Student: The target is a ribosomal subunit interface protein from Bacteroidota: MQIYIHSVRFDAEKKLINFINKKMEKLIKFDDELISSDVFLRIENSTDKSNKLVEVKINSGFKELFASKKRETFEEAVDNVQEILIRLVKKNKQKKRST

The starting binder is a nanobody: DVQLVESGGGLVQPGGSLRLSCAASGFTFDDYYMGWFRQAPGKEREFIGAINHIRDITFYAVSVKGRFTISRDNSKNTLYLQMNSLRPEDTAVYYCAASDHGVFSGDFGADYWGQGTLVTVSS

A model of the two together, with the target as the first chain:
Amino acid sequence: MQIYIHSVRFDAEKKLINFINKKMEKLIKFDDELISSDVFLRIENSTDKSNKLVEVKINSGFKELFASKKRETFEEAVDNVQEILIRLVKKNKQKKRST
Amino acid sequence: DVQLVESGGGLVQPGGSLRLSCAASGFTFDDYYMGWFRQAPGKEREFIGAINHIRDITFYAVSVKGRFTISRDNSKNTLYLQMNSLRPEDTAVYYCAASDHGVFSGDFGADYWGQGTLVTVSS
């Protein structure tokens, strides 16, 4: 699966990029036909300390899957989005098999 | 109180077009992801597509991609669905939905739902 990471209006550290790549690559364990992932990283202007937004769009070849979370750190948001995406990927895989 | 009010539904011939609107009130529209779902009689609610709060990400169910376009006007607190090349299988009640964290592609949630508008595609 190709993984594209977009840090919107800031430079993401290499350690964060490596963390995201490892987390997104694990999705293949649940569906090895996933094509690509676009990961958008944003820091939102907010009085709330939970201002790190992660948005992930997945091209599964069947339909587009999407999840987002806003947390105090990008790593926490990525972990939460990964949990959601694992469930969506599993459900999408079942639908592909039944068509 | 939060309200999502859909409009623009009606009867249309196959191959025709309709534009649905969803007027939103009672929350900060610009902070929410917005989406469209539909439910045909006797079927489960189906995700159609969504748009993020700043309009730079859209995503669609494969059944409507290329035919339907989602847009929003944050100055009017209004979500739109432009439906082109309509088919009889597009007949359903269409629902507007809002979520502050953008989980539309699965069972996870819209925080708010409209009451729906009926679209009938028939000759």

Where does it sit?

Tutor: Its CDR1 and CDR2 loops cover target strands around Glu55 and Phe66, while CDR3 reaches helical residues Ile84 and Lys91. Numbering is sequential along each chain. All structures and binding effects here are computed, with no experimental test.

Student: Binder Ile54 touches target Arg42, and binder Ile57 rests against target Phe40, Glu55 and Phe66. Would I54W+I57E bind better or worse than the start?

Tutor: Far worse, by prediction. No reliable pose emerges. Glutamate probably suits neither the target's aromatic rings nor its acidic Glu55, though the bulky tryptophan may contribute.

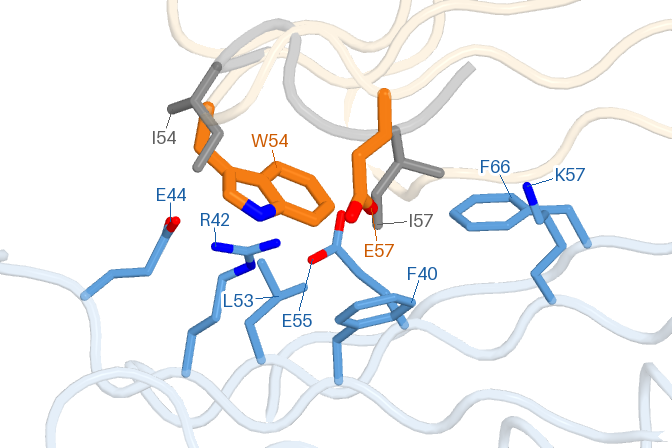
I54W+I57E overlaid on the earlier pose near target Phe40, Arg42 and Glu55, with old side chains gray, new ones orange and target residues blue. Here and below, any dashes link polar atoms that lie close in one sampled model; the text goes by what most predictions agree on, which may be fewer bonds.

Student: Binder Asn52 hydrogen-bonds to target Glu55, and the backbone of binder His101 to target Ser68. Tell me how N52Q+H101T fares.

Tutor: Predicted binding is far worse, and the placement is uncertain. The longer glutamine might misalign its amide, but the edits cannot be separated.

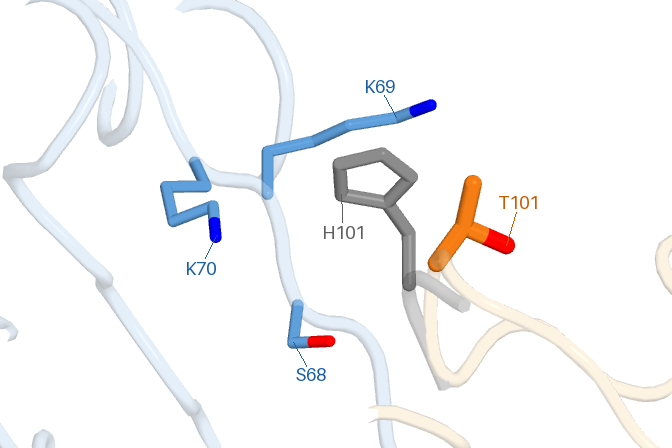
H101T overlaid on the earlier pose, near target Ser68, Lys69 and Lys70.

Student: Binder Phe59 lies against target Lys57, Glu64 and Phe66, sharing that ring with binder Ile57. What does I57L+F59L do?

Tutor: Modelled binding is about unchanged, so we keep the start. Both leucines retain the old partners, and binder Ser105 gains target Leu88. Similar hydrophobic side chains apparently suffice in this combination.

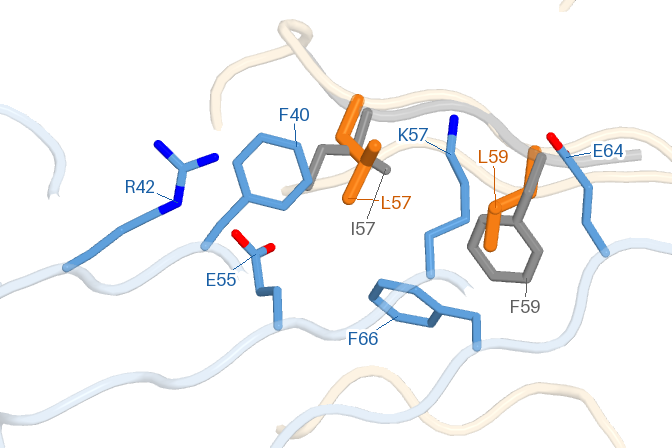
I57L+F59L with target Phe40, Glu55, Glu64 and Phe66.

Student: Binder Phe108 grazes target Arg87 and Leu88. If we change it along with binder Ile57 on the aromatic patch, making I57R+F108L, do we lose affinity?

Tutor: Yes, predicted affinity falls, with no dependable pose. A charged arginine plausibly fits poorly against target Phe40 and Phe66.

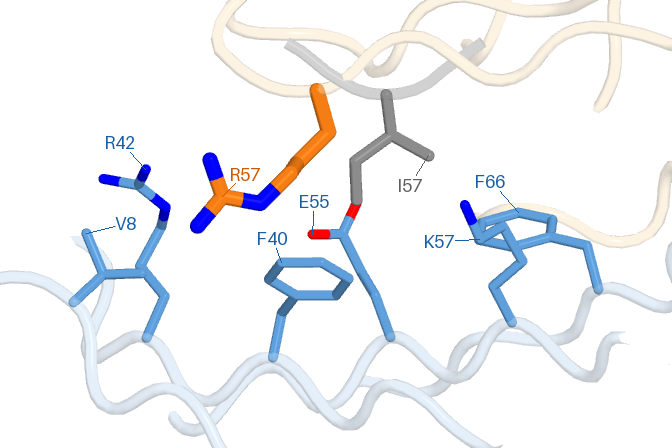
I57R with target Phe40, Glu55 and Phe66.

Student: Does N52I+F59L+H101Q impair binding? The old residues' partners include target Glu55, Phe66 and Ser68, respectively.

Tutor: Yes, severely in the prediction, and the pose is unresolved. Since F59L is tolerated in an earlier variant, I suspect the others, particularly isoleucine, whose side chain cannot hydrogen-bond to target Glu55.

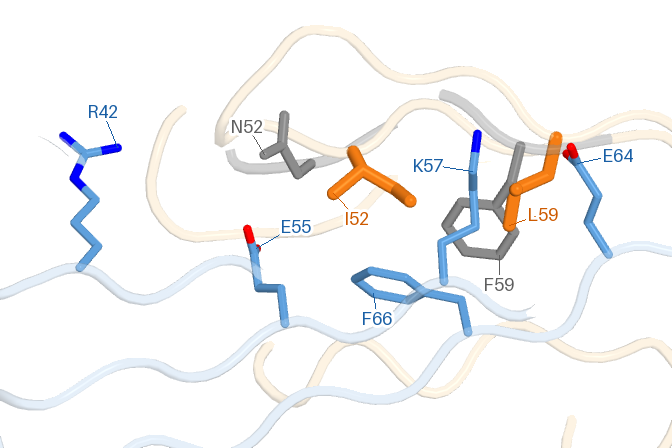
N52I+F59L with target Glu55, Glu64 and Phe66.

Student: Binder Tyr33 hydrogen-bonds to target Glu55, binder His53 does so to target Glu44, and binder Asp56 forms a salt bridge with target Arg42. Would Y33F+H53Y+D56Y bind better or worse?

Tutor: Far worse, as modelled, without a trustworthy pose. Losing both the tyrosine hydroxyl and the aspartate charge may remove polar anchors.

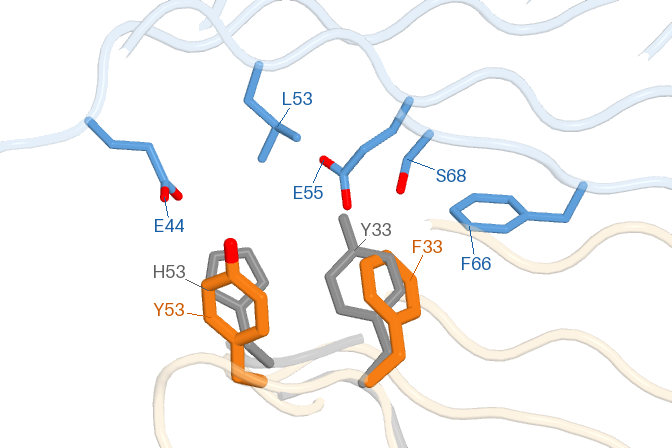
Y33F+H53Y overlaid on the earlier pose, near target Glu44, Glu55 and Phe66.

Student: Binder Arg55 has no stable contact, unlike binder Phe59 on target Phe66 and binder His101 at target Ser68. Tell me whether R55G+F59L+H101D helps or hurts.

Tutor: It helps predicted binding and becomes the best design so far. Binder Leu59 touches target Glu64 and Phe66, while binder Gly55 and Asp101 lack steady partners. The contacts don't explain the gain.

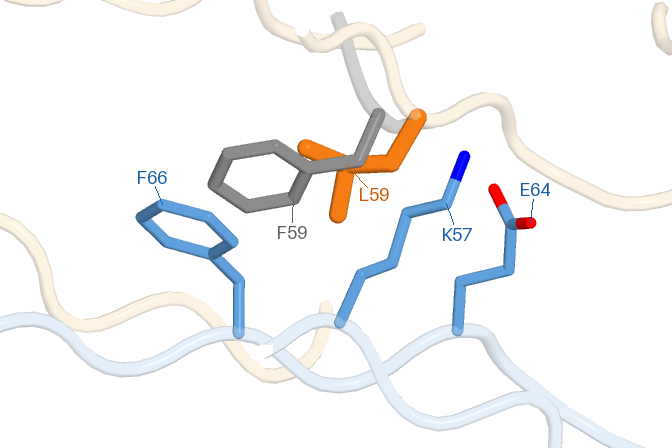
F59L with target Lys57, Glu64 and Phe66.

Student: In that design, binder Tyr33 hydrogen-bonds to target Glu55 and Ser68, while binder Gly102 and Val103 brush target Phe66 and Ala67. What follows from Y33N+G102M+V103M?

Tutor: Computed binding weakens. Binder Met102 gains a backbone bond with target Ser68, and binder Met103 meets target Ile84. However, binder Asn33 only skims the surface, probably too short to replace tyrosine.

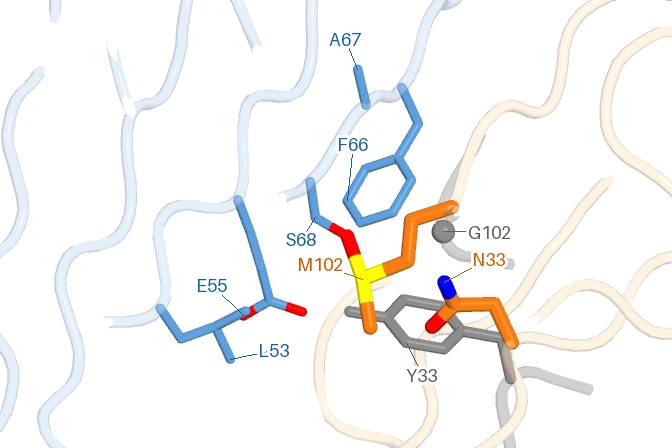
Y33N+G102M with target Glu55, Phe66 and Ser68.

Student: Binder Tyr33 and Ile57 both contact target Glu55 and Phe66. If we make Y33F+I57H, do we lose affinity?

Tutor: Yes, expected affinity falls sharply, and no convincing pose remains. The missing hydroxyl, a more polar residue on the aromatic patch, or both could be responsible.

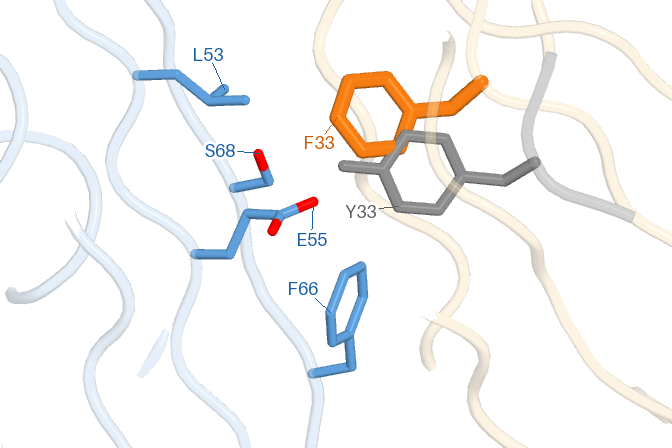
Y33F with target Glu55, Phe66 and Ser68.

Student: Binder Asp30 has no steady partner, and binder Ser105 just reaches target Leu88. Does D30S+S105D impair binding?

Tutor: No, it improves predicted binding, and both edits carry forward. Binder Asp105 forms a salt bridge with target Lys63 and rests on target Leu88, while binder Asp101 gains a backbone bond with target Ser68. The new charge pair is a plausible cause, though it isn't isolated.

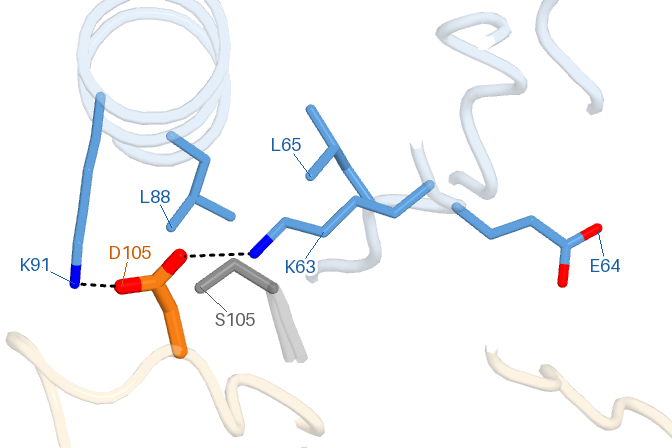
S105D with target Lys63, Leu88 and Lys91.

Student: Binder Leu59 now touches target Lys57, Glu64 and Phe66, and binder Asp107 pairs with target Lys91. Would L59S+D107Q bind better or worse than the best design so far?

Tutor: Worse, by prediction. Binder Ser59 loses target Phe66, and binder Gln107 has no lasting contact. Hydrophobic packing and a salt bridge both disappear, and either could matter.

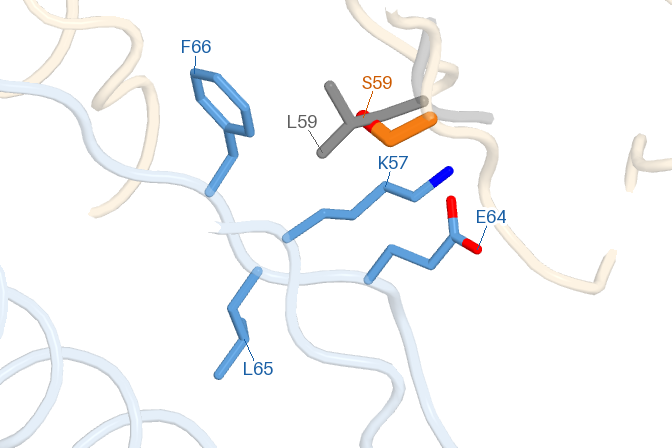
L59S with target Lys57, Glu64 and Phe66.

Student: Binder Tyr33 bonds to target Glu55 and Ser68, binder Val103 contacts target Ala67 and Leu88, and binder Phe108 grazes target Arg87. Tell me how Y33R+V103M+F108M compares.

Tutor: Modelled binding is far worse. Binder Arg33 retains only target Ser68, binder Met103 shifts to target Ile84 and Arg87, and binder Met108 has no steady partner. Binder Asp101 also loses its bonds to target Ser68. Arginine seemingly cannot reproduce tyrosine's fit, despite the nearby acid.

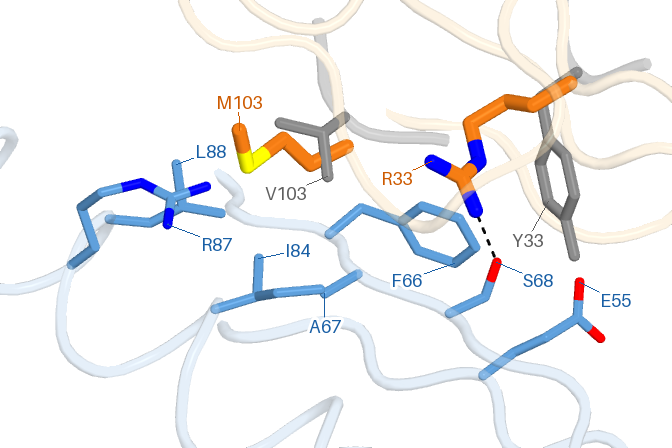
Y33R+V103M with target Glu55, Ser68, Ile84 and Arg87.

Student: Binder Asp101 bonds through its backbone to target Ser68 and pairs with target Lys69, while binder Leu59 covers target Phe66. What does L59K+D101E do?

Tutor: Predicted binding becomes much weaker, with no secure placement. Lysine may disrupt hydrophobic packing, though the longer acid could also fit poorly.

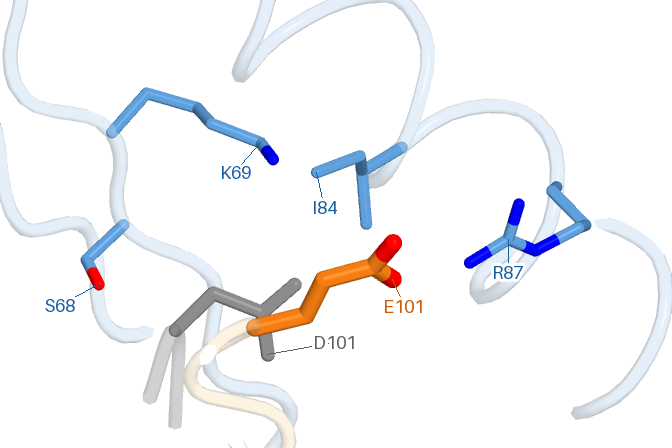
D101E with target Ser68, Lys69 and Arg87.

Student: Binder Gly106 lightly touches target Lys91. If we make D101R+G106E, also replacing the acid paired with target Lys69, do we lose affinity?

Tutor: No, predicted affinity rises greatly, making this the best design so far. Binder Glu106 forms salt bridges with target Lys91 and Lys95. Binder Arg101 has no stable contact, and binder Gly102 takes over the backbone bond with target Ser68. Matching the helix's positive charge probably helps, but the arginine might contribute by rearranging the loop.

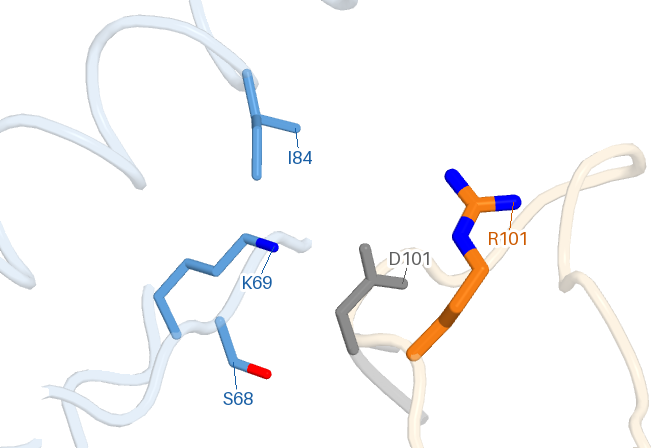
D101R with target Ser68, Lys69 and Ile84.

Student: Binder His53 bonds to target Glu44, and binder Asp105 now pairs with target Lys91. Does H53Y+D105K impair binding?

Tutor: Yes, computed binding is badly impaired. Binder Tyr53 keeps the bond and adds target Leu53, but binder Lys105 merely brushes target Lys63 and Leu65, and binder Gly102 loses its backbone bond. Reversing a charge among the target's lysines seems the likelier problem.

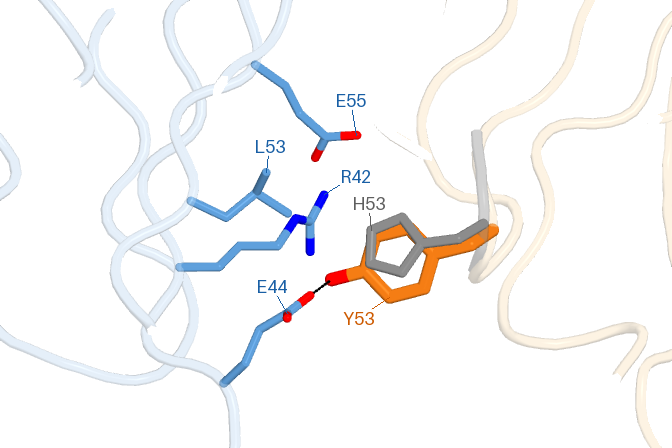
H53Y with target Glu44 and Leu53.

Student: Binder Tyr33 and Leu59 both lean on target Phe66, and binder Asp56 pairs with target Arg42. Would Y33R+D56G+L59D bind better or worse?

Tutor: Far worse in the prediction, with no credible pose. These edits plausibly sacrifice packing and a salt bridge while placing an acid beside target Glu64.

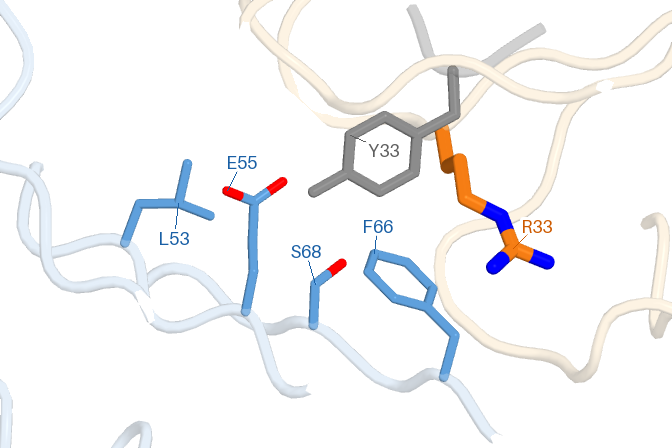
Y33R with target Glu55, Phe66 and Ser68.

Student: Binder Ile57 contacts target Phe40, Glu55 and Phe66, and binder Leu59 contacts target Glu64, Leu65 and Phe66. Tell me where I57L+L59F leaves binding.

Tutor: Far worse, as modelled. Binder Leu57 adds target Lys57, binder Phe59 loses target Leu65, and binder Glu106 loses its bridge to target Lys91. Both new residues are tolerated in earlier designs, so context may matter; the contacts hardly explain so large a drop.

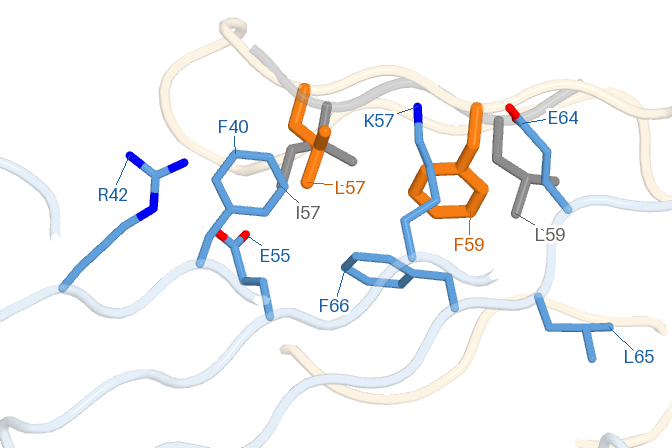
I57L+L59F with target Phe40, Lys57, Leu65 and Phe66.

Student: Binder Asp56 pairs with target Arg42, and binder Phe104 lies on target Phe66. What is the consequence of D56T+F104Y?

Tutor: Expected binding becomes much weaker. Binder Tyr104 keeps its packing and adds a backbone bond with target Phe66, and binder Glu106 gains a bridge to target Lys63. Yet binder Thr56 scarcely reaches target Arg42, suggesting that the lost salt bridge outweighs those gains.

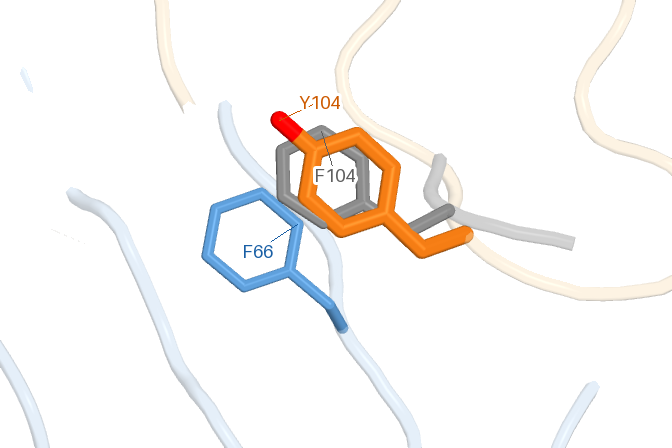
F104Y with target Phe66.

Student: Which design is best overall?

Tutor: The one carrying D30S+R55G+F59L+H101R+S105D+G106E, which has a confidently modelled interface and is predicted to bind far better than the start: DVQLVESGGGLVQPGGSLRLSCAASGFTFSDYYMGWFRQAPGKEREFIGAINHIGDITLYAVSVKGRFTISRDNSKNTLYLQMNSLRPEDTAVYYCAASDRGVFDEDFGADYWGQGTLVTVSS

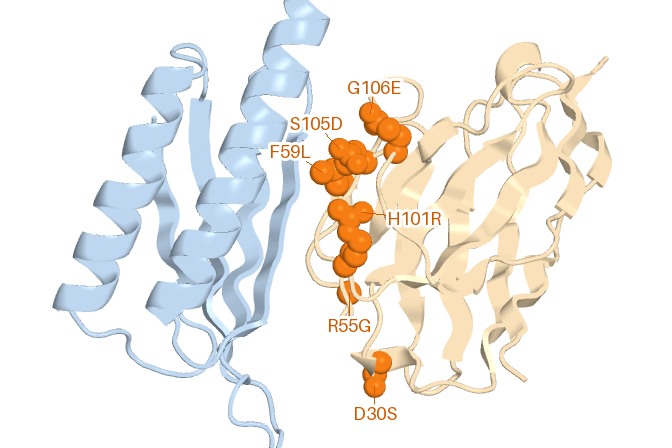
The final complex, with the target pale blue, the binder pale orange and side chains that differ from the start as orange spheres.

Student: What does this target want from a binder?

Tutor: The predictions favor hydrophobic cover for target Phe66 and its neighbors, supplied by binder Tyr33, Ile57, Leu59 and Phe104. Around that patch they favor matched polar groups: binder Tyr33 and Asn52 for target Glu55, binder His53 for target Glu44, and binder Asp56 for target Arg42. In CDR3 they favor a backbone bond with target Ser68, and acids at binder positions 105 to 107 facing the helix that carries target Lys91 and Lys95.

Every variant combines edits, so these individual roles are inferences. Still, the predictions argue against replacing binder Tyr33 or Asn52, putting charged or polar side chains at binder positions 57 and 59, or removing the acids that meet target Arg42 and Lys91.